Substitutions in a minibinder against a Streptomyces DsbA family protein

The target is a DsbA family protein from Streptomyces, or possibly one domain of it. The binder is a 64-residue minibinder with two helices.

Target sequence: MSDSSPARPAVVLDVWCELQCPDCRSALDDIRALRARYGDRLELRLRHFPLEKHKHAFAAAQAAEEAAEQGKVWPYVEAVLERVEELGREGEPFLVEVARELGLDAEEFDTALIDGRHILIVDADQAEGKAIGVTGTPTYVIGGERLDGGKSQEGLLRRIEETADRLLAEGTPTPTA

Starting binder sequence: SEYEEFDRFLRAVMKELKERYFYLRDQGASVEELEKQHEKMLEVGAILERRAREIKRREEARRQ

Predicted structure:
């Protein structure tokens, strides 16, 4: 807390996620549990994987990037996912309204969705996800291992925790001479 | 007004640029091609943003 400088980040957990996805909504409890258990020893990174079948997923990914620019990516993602049916019905106006409710700069959100400033970041994430074998959301990547629920999400949190614990016990690499 | 008409024109241009971006992406365009298309979108977006700020300043002045 007093020093966030050049020390290596702890273990990184990439969460390949899509904000119109009901399975990602269901994963919120797991995400909260991971954050509570590991704190800053585990860096959760949102990675965008908008599914083509979800009309507003790409716009929602852009909105999440704008929330990241404003320093509140996870509160924003959680708020949108909790109300995923409203996103499906209302689209971009809902995304801007959630930003307003969270005290974010809603005018900047509206501009960001219009000018496409985050399109490249979202596309790059999606391309990387496809390249590493992501086919659905949520998918977790930690320590180079891709973990998903397969047929169900049961046991997925435990597998993530086991991998995180192992990596943390190994002293998450800092090169030494 | 001509000011409003030009703004509607710029928004239509932005819509076409976004459609072009996704068309290129769906056709397998290179990262470089997508970056060039994106730069065009950012240029028009910057114009729209400057005009939106000017409209706001005119409205504030009118309220005085």
């Amino acid at each position: 807390m007093s020093d966030s400088s050049p020390a290596r980040p702890a273990v990184v957990l990439d969460v390949w996620c899509e904000l119109q996805c009901p399975d990602c909504r269901s994963a919120l409890d797991d995400i909260r549990a991971l954050r509570a258990r590991y704190g800053d020893r585990l860096e959760l990174r949102l990675r965008h994987f908008p599914l083509e079948k979800h009309k507003h997923a790409f716009a929602a990914a852009q909105a999440a990037e704008e929330a990241a620019e404003q320093g509140k990516v996870w509160p924003y993602v959680e708020a949108v996912l909790e109300r995923v049916e409203e996103l499906g019905r209302e689209g971009e106006p809902f995304l801007v309204e959630v930003a307003r409710e969270l005290g974010l700069d809603a005018e900047e959100f509206d501009t960001a969705l219009i000018d496409g400033r985050h399109i490249l970041i979202v596309d790059a994430d999606q391309a990387e996800g496809k390249a590493i074998g992501v086919t659905g959301t949520p998918t977790y990547v930690i320590g180079g291992e891709r973990l998903d629920g397969g047929k169900s999400q049961e046991g997925l949190l435990r597998r993530i925790e086991e991998t995180a614990d192992r990596l943390l016990a190994e002293g998450t690499p800092t090169p030494t001479a | 007004s001509e000011y409003e008409e030009f703004d509607r024109f710029l928004r239509a241009v932005m819509k076409e640029l976004k459609e072009r971006y996704f068309y290129l992406r769906d056709q397998g365009a290179s990262v470089e091609e997508l970056e060039k298309q994106h730069e065009k979108m950012l240029e028009v977006g910057a114009i729209l943003e400057r005009r939106a700020r000017e409209i706001k300043r005119r409205e504030e002045a009118r309220r005085q």

The site on the target is mostly helical. It includes the hydrophobic F58, L113, I114, I119 and L120, the acidic E107, E108, D115 and D123, and the polar T111 and Q126, with G116 and R117 in a loop. Every complex described here is a computed model, and every outcome is a prediction rather than a measurement. Each variant is compared with its parent, the best design up to that point.

Problem. In which direction does R62A, near the end of the binder's second helix, shift affinity for the target?

Solution. Neither direction; predicted affinity is about unchanged. Neither arginine nor alanine keeps a steady contact with the target here, so removing the long charged side chain appears to cost the interface nothing. The starting design remains the parent.

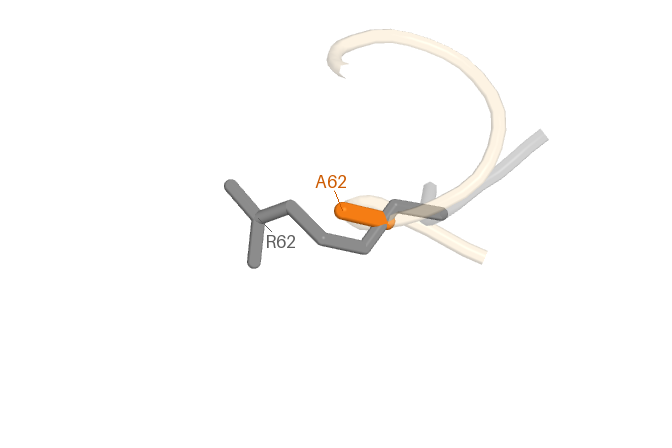
R62A, with the old binder laid onto the new pose and no target residue near enough to draw; close-ups show old side chains in gray, new ones in orange and target residues in blue. The close-ups each come from a single predicted structure, whose polar contacts are dashed; some don't hold up in repeat predictions, and the text doesn't count them.

Problem. How does a variant with F22H and R25L, both in the first helix, compare with the parent?

Solution. It probably underperforms the parent. In the parent, F22 rests against the target's F58 and I119, while R25 lies along the target's D123 and forms a salt bridge with it. The variant yields no reliable pose. Histidine is more polar than phenylalanine and leucine cannot pair with an acid, so either substitution could be responsible. Neither is kept.

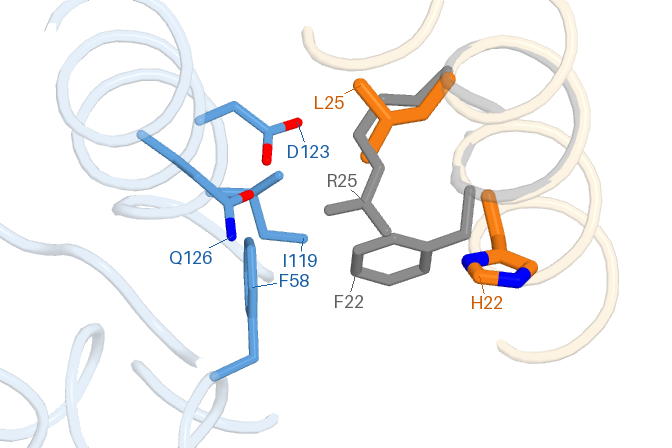
F22H and R25L laid onto the parent's pose, with target residues F58, I119, D123 and Q126.

Problem. What is the binding consequence of R25M in the first helix together with E35L in the second?

Solution. Decline, the prediction says. Methionine lacks the charge that pairs R25 with the target's D123, while E35 only grazes the target's L120 in the parent. Again the model cannot place the binder with confidence. Both paired variants remove R25, which points to its salt bridge, though neither isolates it. The parent stands.

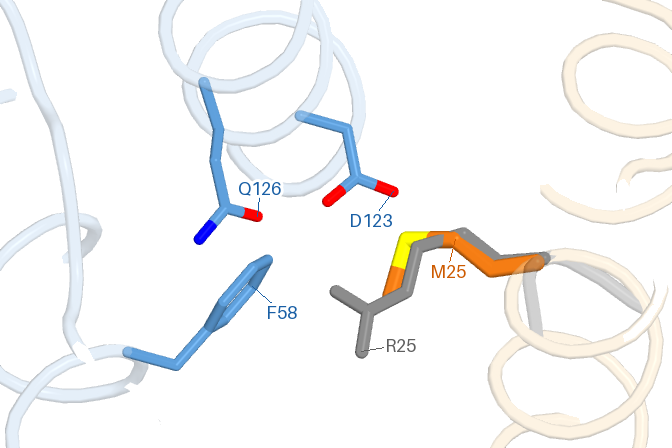
R25M laid onto the parent's pose, with target residues F58, D123 and Q126.

Problem. Which way does Y21W, in the first helix, move affinity?

Solution. Neither way; affinity likely stays about level. Y21 lies against the target's I119, L120 and D123 and hydrogen-bonds to D123. Tryptophan covers the same residues without that bond. Either the bond adds little or the larger ring makes up for it. Tyrosine stays.

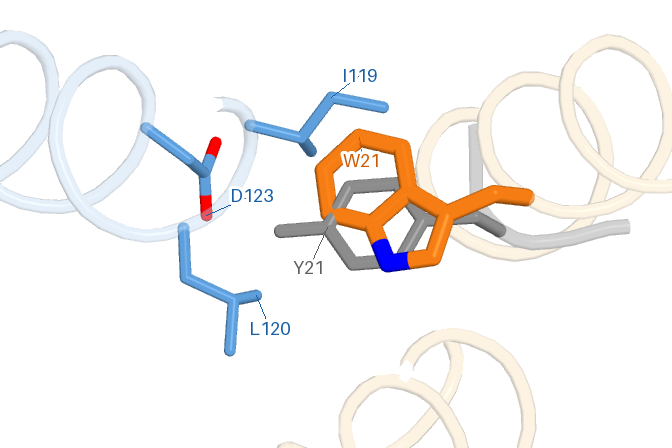
Y21W with target residues I119, L120 and D123.

Problem. How does K56P, late in the second helix, fare against the parent?

Solution. It probably matches the parent. K56 forms a salt bridge with the target's E107, whereas proline has no lasting contact and tends to disrupt helices. The tolerance suggests that this outlying bridge, and regular helix geometry this near the chain's end, matter little. The substitution is not carried forward.

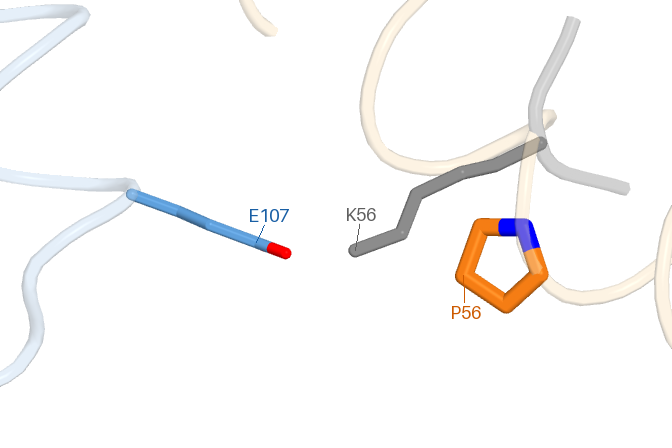
K56P with target residue E107.

Problem. What verdict describes the effect on binding of E49R, in the second helix?

Solution. Improvement, as modelled. E49 holds a negative charge close to the target's acidic E108 and D115. Arginine instead forms a salt bridge with D115 and packs against the target's T111 and R117. Turning repulsion into attraction plausibly outweighs the new like-charge approach to R117. Elsewhere, the binder's K18 gains contact with I119 and its H38 loses contact with R117. This variant becomes the parent.

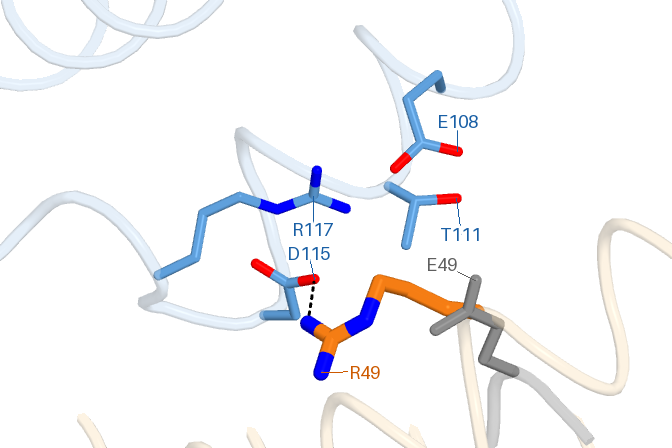
E49R with target residues E108, T111, D115 and R117.

Problem. In which direction does M41V, in the second helix, shift affinity?

Solution. Upward; affinity likely rises. M41 leans on the target's I119, whereas the shorter valine sits against G116 in the target's loop. The binder's H38 now reaches I119, and its K18 gives up a hydrogen bond to the backbone of L113. Glycine has no side chain, so a compact neighbour may let the helix settle more snugly against the loop. The new parent carries E49R and M41V.

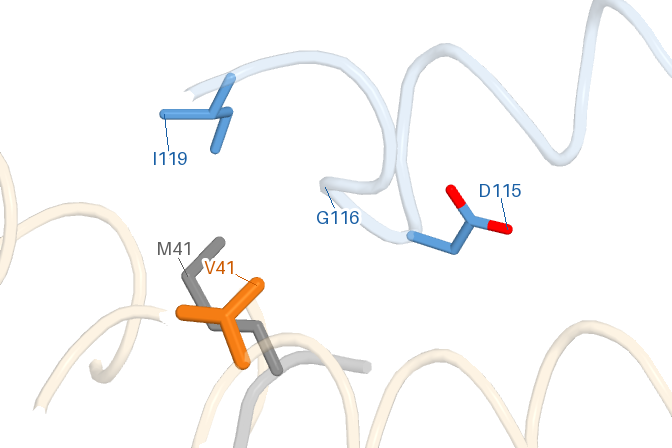
M41V with target residues D115, G116 and I119.

Problem. How does F22I, in the first helix, compare with the parent?

Solution. It probably underperforms the parent by a wide margin. The contacts of F22 with the target's F58 and I119 give way to a complex with no dependable pose. Isoleucine is also hydrophobic, so the position seems to need more than that, perhaps the reach and flat face of an aromatic ring. F22 stays.

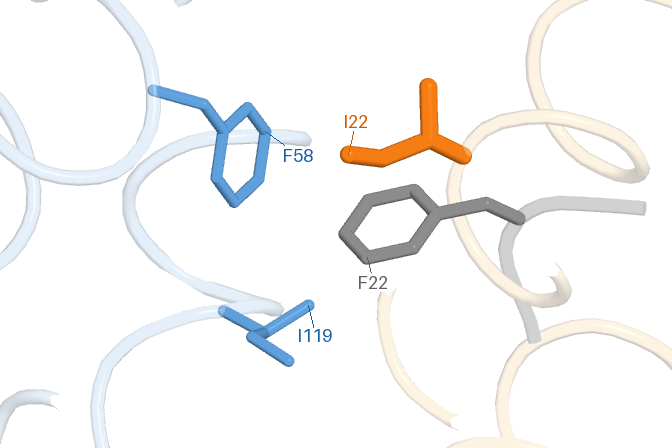
F22I with target residues F58 and I119.

Problem. What is the binding consequence of Y21W on the present parent?

Solution. None, to judge by the prediction. Tryptophan again covers the target's I119, L120 and D123 without tyrosine's hydrogen bond. The binder's M14 picks up contact with I114 and its R25 hydrogen-bonds to Q126, but its F22 loses contact with I119. These shifts may offset one another, and the parent is retained.

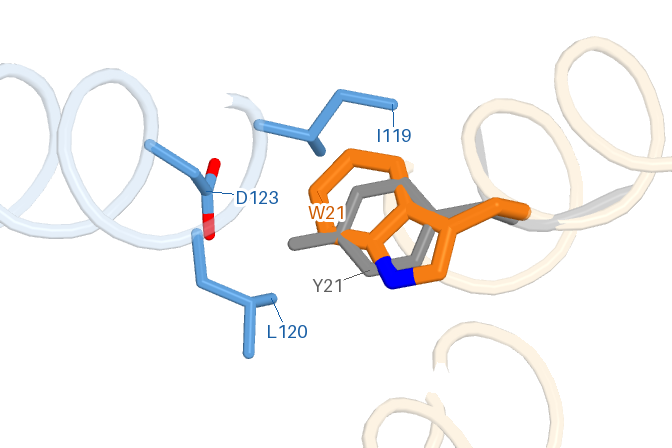
Y21W in the newer parent, with target residues I119, L120 and D123.

Problem. Which way do F6Y in the first helix and R53K in the second move affinity?

Solution. Neither way; expected affinity is much the same. Position 6 has no steady target contact with either ring. R53 forms a salt bridge with the target's E108 but also sits near its positive R117, while lysine only brushes E108. Losing an attraction and a repulsion together may balance out, though R53K is not tested alone. Neither substitution is kept.

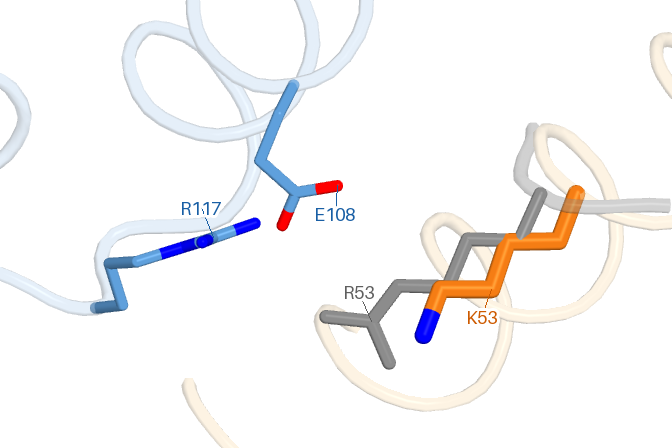
R53K with target residues E108 and R117.

Problem. How does R49A, in the second helix, measure up to the parent?

Solution. It probably falls far below the parent. R49 packs on the target's T111 and pairs with D115, whereas alanine hardly reaches T111 and forms no bridge. Alanine carries no charge to clash with the target's acids, so the earlier gain from E49R seems to involve arginine's own contacts as well as relief from repulsion. R49 stays.

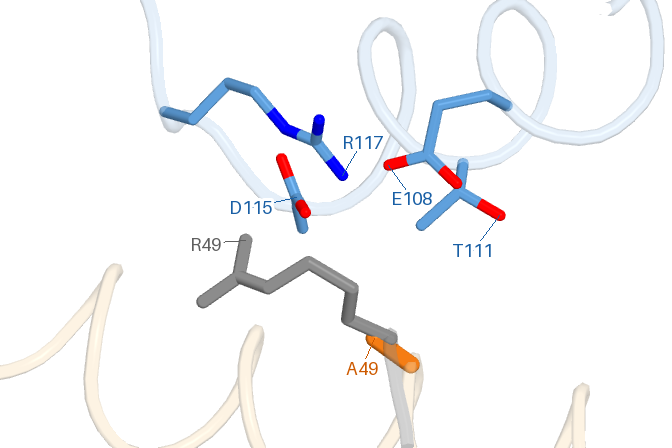
R49A with target residues E108, T111, D115 and R117.

Problem. What verdict sums up the effect on binding of F22V, in the first helix?

Solution. Decline, according to the model. Valine keeps no steady contact with the target, where phenylalanine meets F58 and I119. As with isoleucine, a shorter branched side chain seems unable to stand in for the ring. The contacts do not explain why valine suffers less than isoleucine. The parent is unchanged.

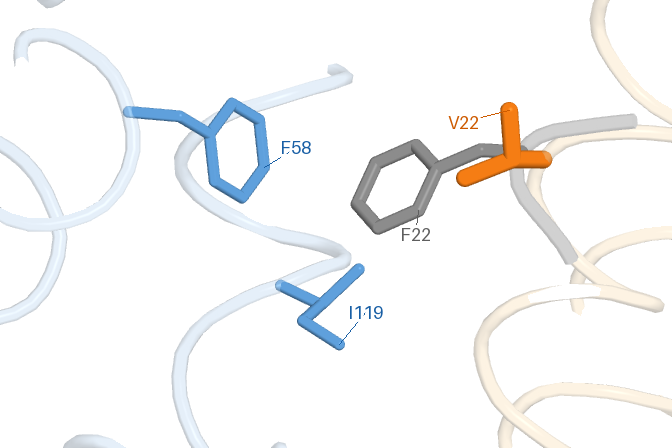
F22V with target residues F58 and I119.

Problem. In which direction do R11L in the first helix and L48I in the second shift affinity?

Solution. Upward; predicted affinity rises. Position 11 only skims the target's I114, both as arginine and as leucine. Position 48 goes from no steady contact to a faint one with I114. A more hydrophobic setting for I114 could help, but such marginal contacts do not explain the gain, and neither substitution can be credited alone. Both join the parent.

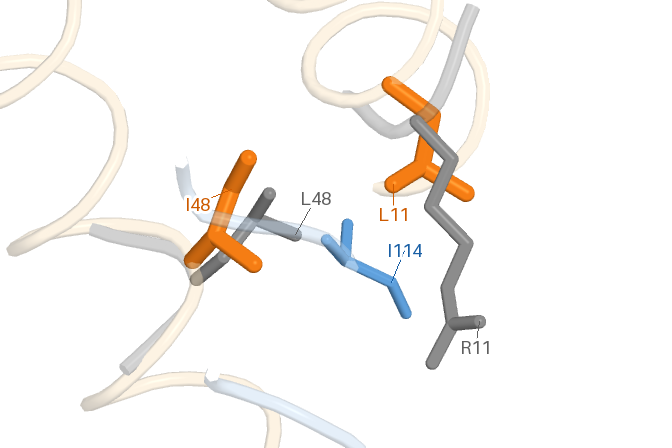
R11L and L48I with target residue I114.

Problem. How does a variant with M14L in the first helix and E39A in the second compare with the parent?

Solution. It probably matches the parent. M14 rests on the target's D115, and leucine keeps that contact while adding I114. Position 39 has no steady target contact before or after. The added hydrophobic contact brings no evident benefit in this pairing, and neither substitution is adopted.

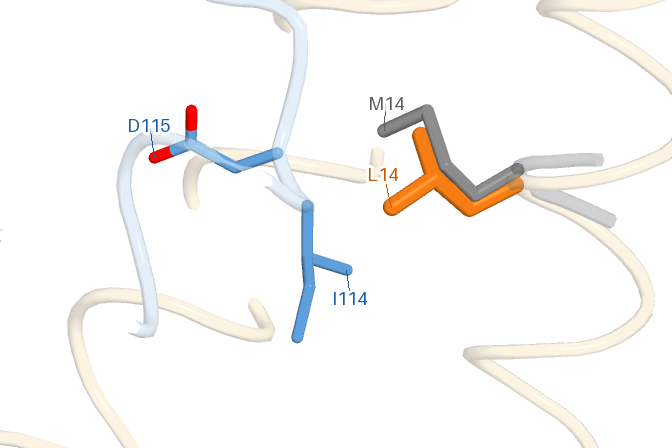
M14L, from the variant that also carries E39A, with target residues I114 and D115.

Problem. What is the binding consequence of M14L alone?

Solution. None is predicted. Leucine again lies against the target's I114 and D115, where methionine meets only D115. The two similarly sized hydrophobic side chains appear interchangeable here, and E39A was probably not masking a gain. M14 stays.

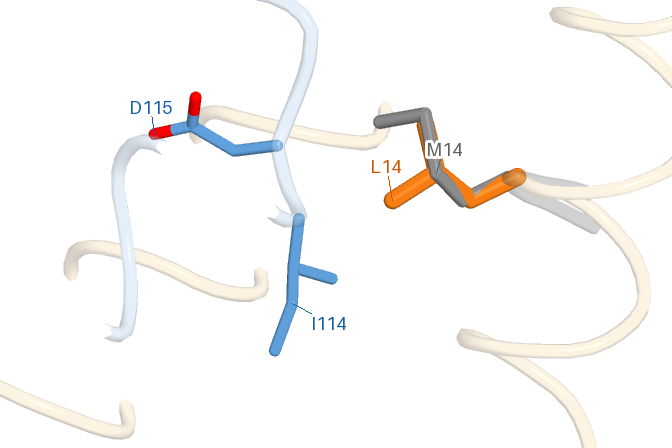
M14L alone, with target residues I114 and D115.

Problem. Which way does E35V, in the second helix, move affinity?

Solution. Neither way; affinity is likely about unchanged. Glutamate and valine both make only glancing contact with the target's L120, apparently too little for a hydrophobic side chain to pay off. This tolerance also hints that R25M drove the earlier decline with E35L, although the replacement and the parent differ. The parent stands.

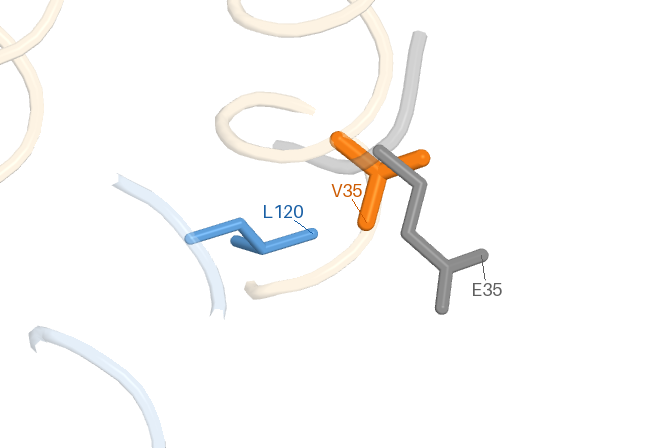
E35V with target residue L120.

The best design overall carries R11L, M41V, L48I and E49R. It is predicted to bind far better than the starting design, and its interface is modelled with confidence.

Final binder sequence: SEYEEFDRFLLAVMKELKERYFYLRDQGASVEELEKQHEKVLEVGAIIRRRAREIKRREEARRQ

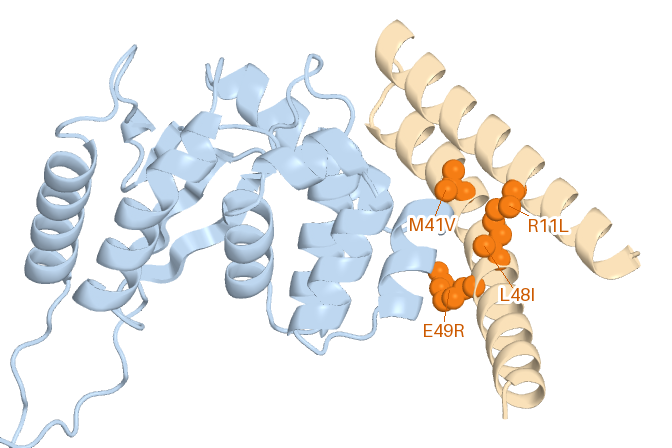
The whole final complex, with the target in pale blue, the binder in pale orange and side chains that differ from the start as orange spheres.

The predictions favor a binder that combines hydrophobic packing around the target's I119 with positive charges facing its acids. The clearest preferences are phenylalanine at binder position 22, against F58 and I119, and arginine at 49, paired with D115. Arginine at 25, paired with D123, also looks worth keeping, though it was only replaced alongside other substitutions. Position 41 favors compact valine over methionine beside G116, and position 21 accepts tyrosine or tryptophan over I119, L120 and D123. Leucine at 11 and isoleucine at 48, near I114, are favored as a pair.

The binder's K18 and H38 hydrogen-bond to the target's backbone at I114 and G116, and its L42 rests on R117, but these positions remain untested. Positions 6, 14, 35, 39, 53, 56 and 62 tolerate some substitution without predicted gain. The models argue against shorter branched side chains at 22, an acid or alanine at 49 and, less firmly, losing the charge at 25.